The target is a DUF493 family protein from Victivallis.

Target sequence: MAKQIDPQKQELRFPVDWEFRVIVETAKAEAARPALAAVLEKYEQPPLLHNGLNSSSGRYQTFKAPATLISREMMEALAADLAAVEGVKFVL

Starting nanobody (VHH), numbered sequentially along the chain: QVQLQESGGGLVQAGGSLRLSCAASGRTSGIEAYGWYRQAPGKERELVATISNGGVIKYADSVRGRFTIARDNAKNTVYLQMNSLNPEDTAVYYCNAYSIDYGIGKDDDYWGQGTQVTVSS

All structures and binding effects described here come from prediction rather than measurement.

The first design, Asp109Trp in the binder's CDR3, is predicted to bind the target worse than the starting nanobody. Asp109 packs against and hydrogen-bonds to target Tyr60, and forms a salt bridge with target Lys89. With tryptophan, the binder has no reliable placement. Losing the charge and adding a bulky ring could both contribute. The starting sequence remains the template, the best design so far and the one on which the next is built.

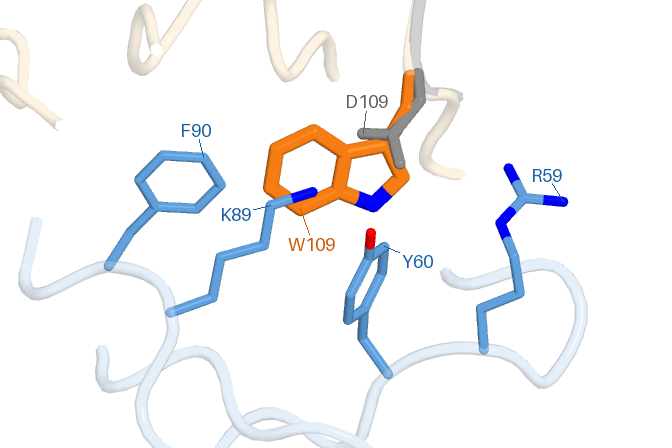
Asp109Trp laid onto the template's pose near target Arg59, Tyr60, Lys89 and Phe90, with the old side chain gray, the new one orange and target residues blue. In every panel, a dashed line is a polar contact in that particular model; the discussion ignores those that don't recur across predictions.

Tyr34Arg in CDR1, when compared with the template, produces equivalent predicted binding. Either side chain only grazes target Phe90. Elsewhere, binder Asp108 loses its salt bridge to target Arg59 with no evident net cost. The replacement is not carried forward.

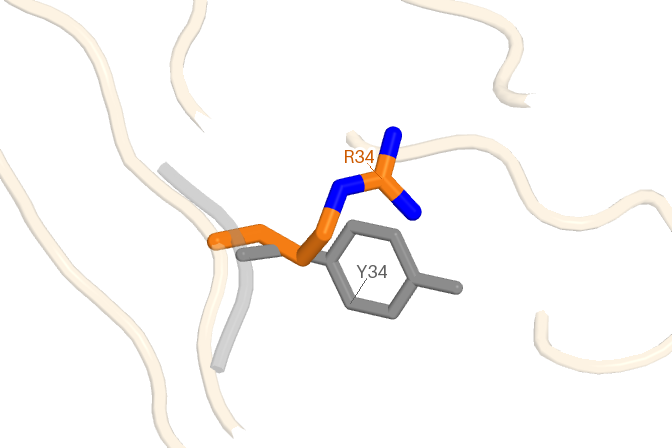
Tyr34Arg, with no target residue close enough to be drawn.

Computed binding strength for the CDR3 design Gly103Ser/Asp107Ala/Asp108Glu is higher than for the template. Position 103 has no steady target contact before or after. Asp107 lies against target Ser55 and Ser56 and hydrogen-bonds to the Ser56 backbone, whereas Ala107 holds Ser56 backbone to backbone. Glu108 gives up the aspartate's salt bridge with target Arg59 for a hydrogen bond to Ser56, and binder Tyr98 trades its packing on target Tyr60 for Leu92. A better fit to the serine-rich loop may explain the gain, though no single replacement can be credited. All three enter the template.

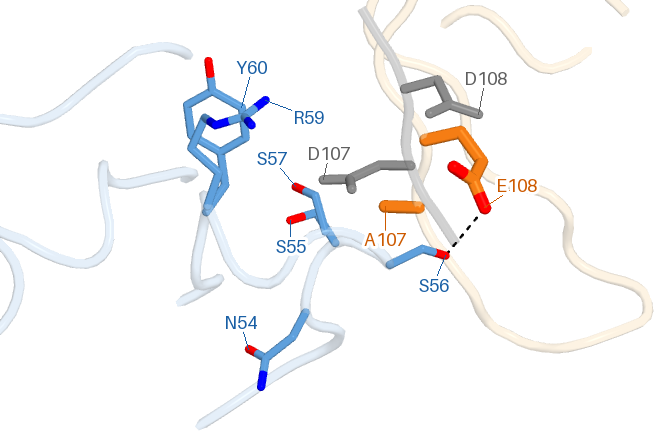
Asp107Ala/Asp108Glu beside target Asn54 to Ser57, Arg59 and Tyr60.

With Asp109Asn, the binder is expected to bind the target far less readily. In the current template Asp109 rests against target Tyr60, but the asparagine design settles into no dependable pose. Since the amide is nearly the same size as the carboxylate, the result suggests that negative charge matters here, plausibly because target Arg59 and Lys89 are nearby. Asp109 stays.

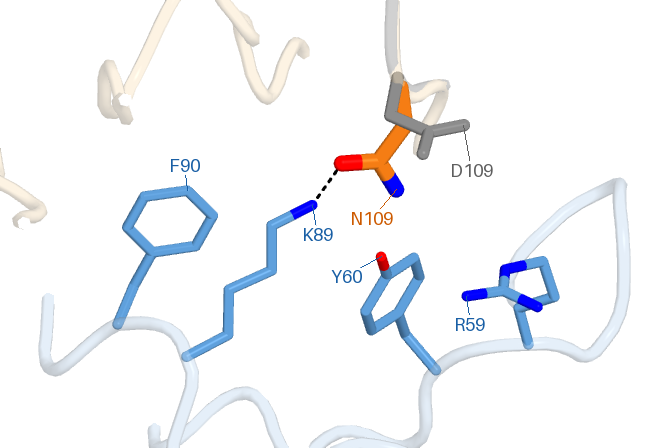
Asp109Asn with target Arg59, Tyr60, Lys89 and Phe90.

Predicted binding after Ile51Val in CDR2 is about unchanged. Neither residue keeps a contact with the target, and removing a methyl group while retaining a branched hydrophobic side chain appears to be tolerated. The template keeps Ile51.

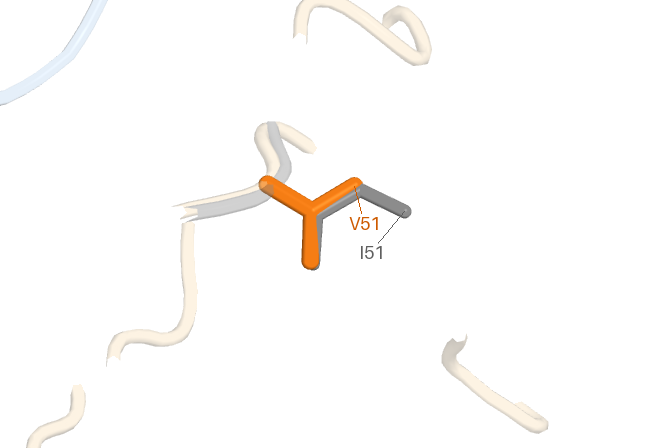
Ile51Val, with no target residue near enough to show.

The Val56Ile design, also in CDR2, is modelled to bind the target worse. Val56 packs against Ala79 in a target helix and Val91 in a target strand. Isoleucine is similar in chemistry, yet leaves the binder's position uncertain. The space between helix and strand may be too tight for the extra methyl group, and Val56 is retained.

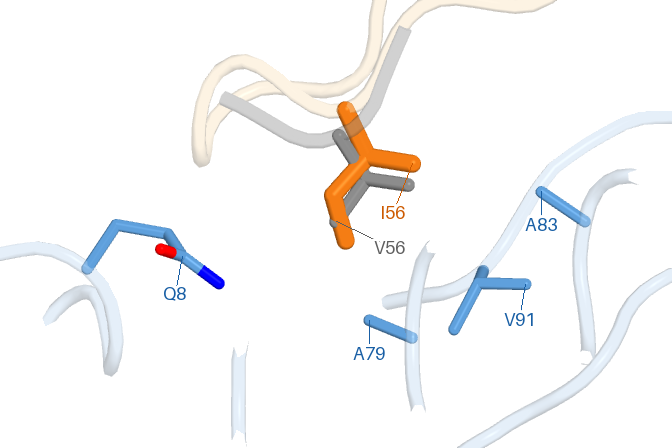
Val56Ile with target Gln8, Ala79, Ala83 and Val91.

Gly55Ala/Val56Gly/Asn96Val, set against the template, produces far looser predicted binding. In the template, CDR2 Gly55 only brushes target Gln4 and CDR3 Asn96 only brushes target Phe90, while Val56 sits against Ala79 and Val91. The new design yields no trustworthy complex. Removing the valine side chain is a plausible cause, but its effect cannot be separated from the other replacements. None is kept.

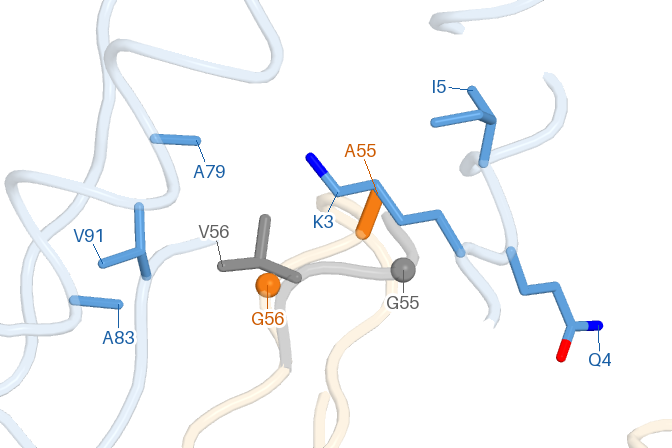
Gly55Ala/Val56Gly laid onto the template's pose near target Gln4, Ala79, Ala83 and Val91.

Computed binding strength for Val56Tyr is far lower than for the template. The valine's compact contact with target Ala79 and Val91 gives way to an unresolved binding arrangement. Together with the isoleucine result, this points to a size limit, with a small addition costly and a large ring more so. The template is unchanged.

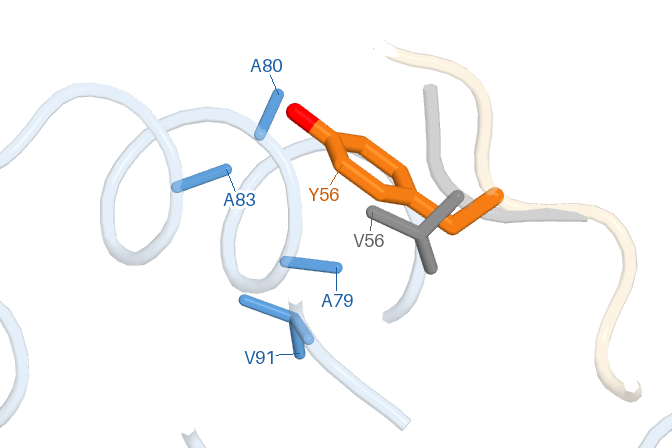
Val56Tyr with target Ala79, Ala80, Ala83 and Val91.

Carrying Gly54Ala/Ile57Asn/Asp109Tyr, the binder is predicted to bind the target far less readily. In the template's CDR2, Gly54 skims target Gln4, Asp6 and Lys9, and Ile57 has no lasting contact. In CDR3, Asp109 leans on target Tyr60. The new contacts cannot be assigned with confidence. The loss agrees with the earlier removals of the charge at 109, although the CDR2 replacements may share responsibility. All three are dropped.

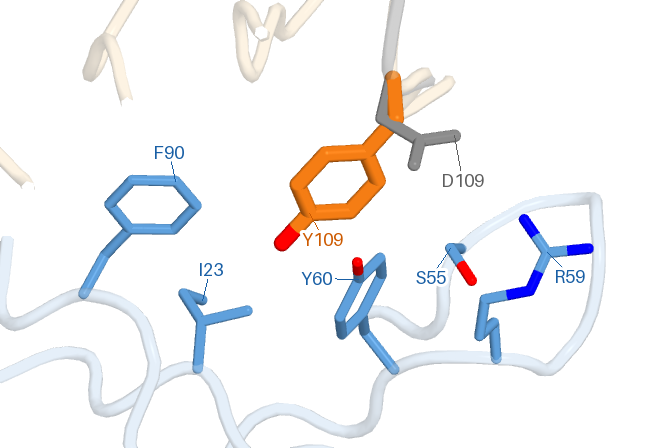
Asp109Tyr laid onto the template's pose near target Ile23, Ser55, Arg59, Tyr60 and Phe90.

Modelled binding after Glu32Leu in CDR1 is greatly reduced. Glu32 forms a salt bridge with target Arg21 and packs against target Leu92, whereas the leucine design finds no convincing placement. Leucine could in principle supply packing, but it cannot pair with arginine, so this site probably prefers a polar or acidic side chain. Glu32 stays.

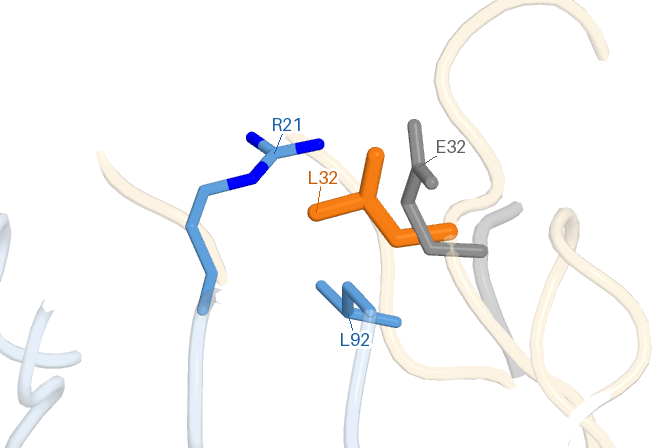
Glu32Leu with target Arg21 and Leu92.

The Tyr98Asp design in CDR3 is predicted to bind the target about as well as the template. Tyr98 covers target Ile23, Phe90 and Leu92, while aspartate lies against Lys89 and Phe90 and forms a salt bridge with Lys89. The binder shifts as well. Its Thr50 moves its packing from target Phe90 to Lys89, its Ser52 and Lys58 gain packing on target Phe90 and Val88 respectively, and its Glu32 loses the bridge to Arg21. The new charge pair and packing may offset the lost contacts. The template keeps Tyr98.

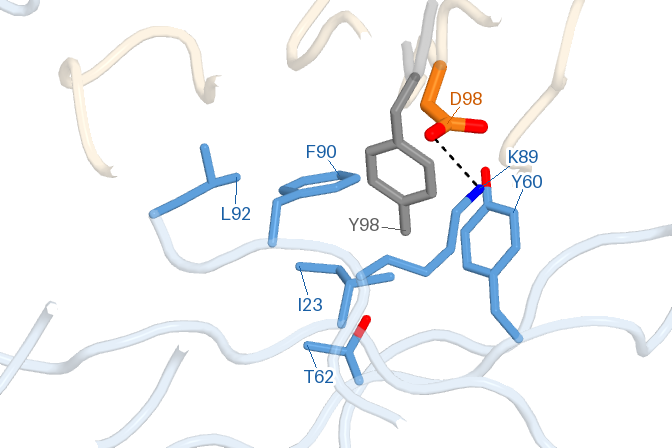
Tyr98Asp with target Ile23, Tyr60, Lys89, Phe90 and Leu92.

Asp109Leu, when compared with the template, produces far looser computed binding. The aspartate's contact with target Tyr60 has no identifiable successor, because the complex is poorly defined. With tryptophan, asparagine and leucine each unfavorable alone, the missing carboxylate is a likelier common cause than size. Asp109 is retained.

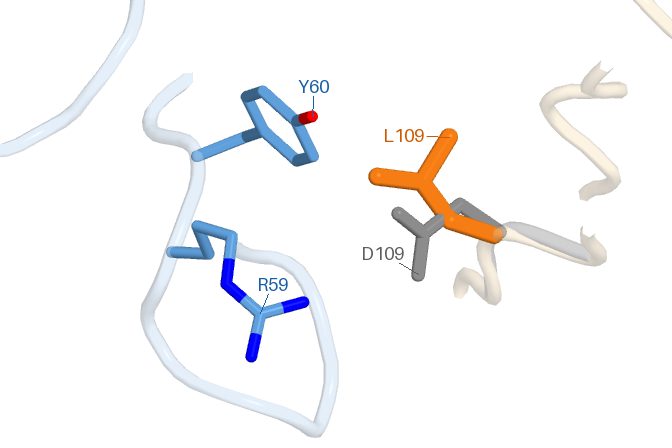
Asp109Leu laid onto the template's pose beside target Arg59 and Tyr60.

Predicted binding strength for Asn96Asp in CDR3 is far higher than for the template. Asn96 makes only glancing contact with target Phe90, but Asp96 forms a salt bridge with target Lys89. The replacement adds charge with almost no change in shape, which makes that pairing the likely source of the gain. Around it, binder Thr50 moves its packing from target Phe90 to Lys89, binder Tyr98 moves from target Leu92 to Tyr60, and binder Asp109 gains a hydrogen bond to target Ser57. Binder Glu32 loses its bridge to Arg21, so that bridge alone probably does not account for the Glu32Leu result. Asp96 joins the template.

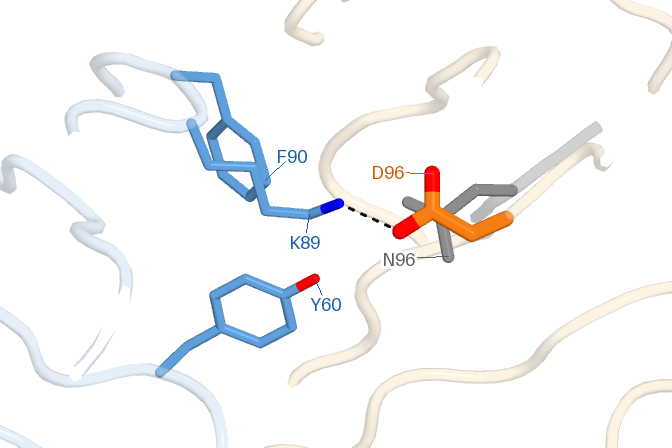
Asn96Asp with target Tyr60, Lys89 and Phe90.

With Tyr34Arg made on this template, the binder is expected to bind the target more readily. Neither residue holds a steady target contact, so the contacts do not explain the gain. The same replacement is neutral in the starting sequence, suggesting that its value depends on the CDR3 changes made since. Arg34 is carried forward.

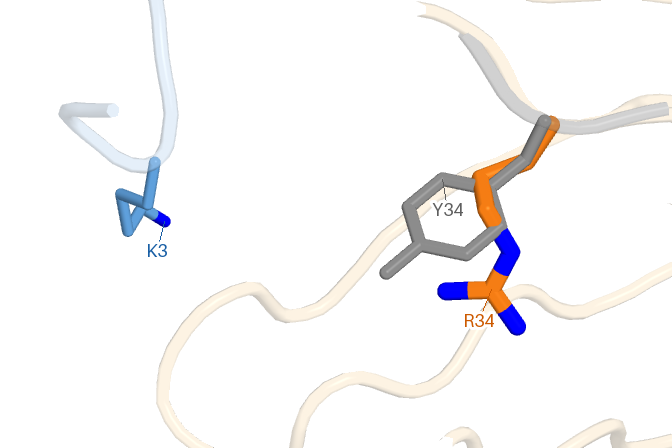
Tyr34Arg with target Lys3.

Computed binding after Asn53Tyr/Lys58Leu/Asp96Tyr is greatly reduced. In the template's CDR2, Asn53 lightly touches target Ile5 and Asp6, while Lys58 hydrogen-bonds to the backbone of target Ala83, Val85 and Val88 and packs against Ala83 and Val88. Asp96 pairs with target Lys89. No credible pose emerges for the new design. Leucine cannot donate the lysine's side-chain hydrogen bonds and tyrosine lacks the aspartate's charge, but the individual costs are unknown. The template stands.

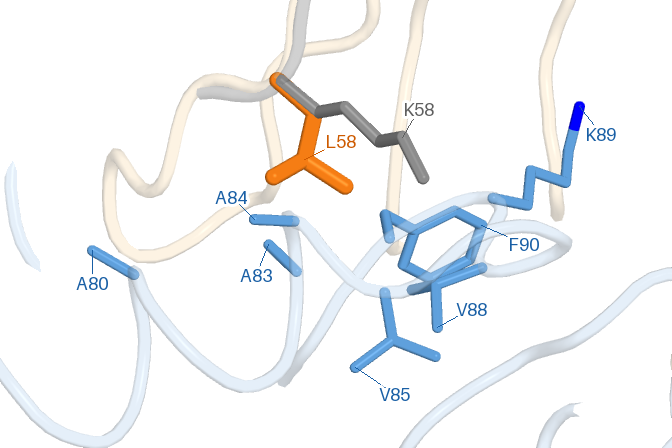
Lys58Leu laid onto the template's pose near target Ala83, Val85, Val88 and Lys89.

The Ala33Gly design in CDR1 is predicted to bind the target better. Ala33 packs against target Phe90, which glycine scarcely reaches, and binder Thr50 now regains its packing on that ring. Removing the methyl group may let Phe90 settle closer to Thr50, or may ease the local backbone. Gly33 enters the template.

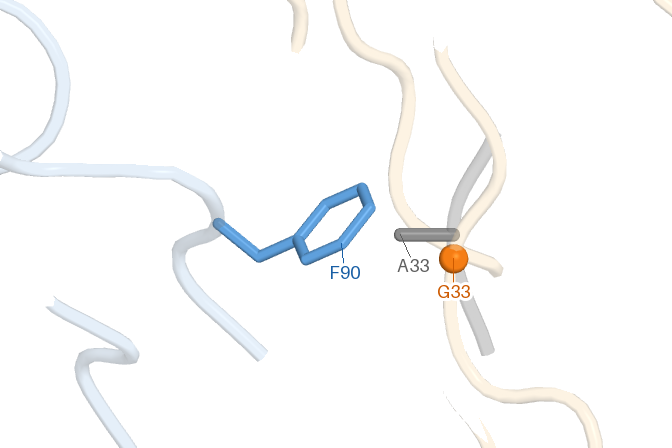
Ala33Gly with target Phe90.

The best design overall carries Ala33Gly/Tyr34Arg/Asn96Asp/Gly103Ser/Asp107Ala/Asp108Glu. It is predicted to bind far better than the starting nanobody, with a confidently modelled interface.

Final sequence: QVQLQESGGGLVQAGGSLRLSCAASGRTSGIEGRGWYRQAPGKERELVATISNGGVIKYADSVRGRFTIARDNAKNTVYLQMNSLNPEDTAVYYCDAYSIDYSIGKAEDYWGQGTQVTVSS

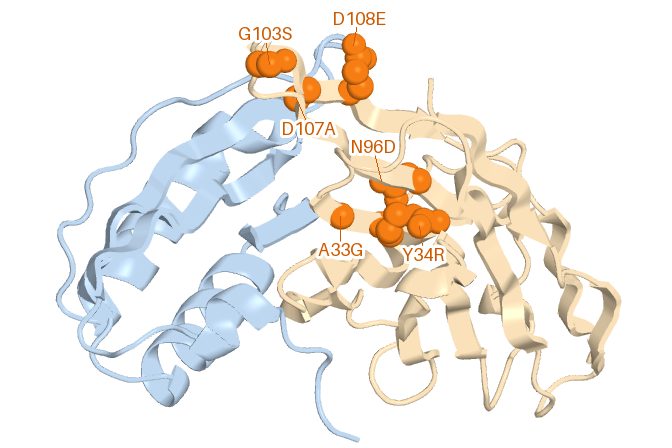
The whole final complex, with the target pale blue, the binder pale orange and the side chains that differ from the start as orange spheres.

The predictions favor a binder that holds the target strand from Lys89 to Leu92 and answers the nearby positive charges with acids. Aspartate at binder position 96, paired with target Lys89, gives the clearest gain. Position 109 also favors aspartate, which in the final complex bridges to target Arg59, hydrogen-bonds to Ser57 and rests on Tyr60. Position 32 favors glutamate over leucine, and in that complex it again pairs with target Arg21.

In CDR2, the small hydroxyl-bearing Thr50 and Ser52 hydrogen-bond to the backbone of target Lys89 and Val91, and Lys58 reaches the backbone of target Ala83, Val85 and Val88, though none of these binder positions is varied alone. Position 56 favors a compact valine against target Ala79. Binder Tyr98 covers target Ile23, Tyr60 and Phe90, although aspartate does about as well there before Asp96 is present. Binder Ala107 and Glu108 engage target Ser56. Further hydrogen bonds run from binder Tyr37, Arg71 and Tyr102 to target Lys89, Gln4 and Arg21 respectively, and binder Trp111 lies on target Tyr60.

In this setting the predictions also favor Gly33 and Arg34 in the binder, despite their having little direct contact. They argue against uncharged residues at 109, leucine at 32, side chains larger than valine at 56, and giving up Asn53, Lys58 and Asp96 together.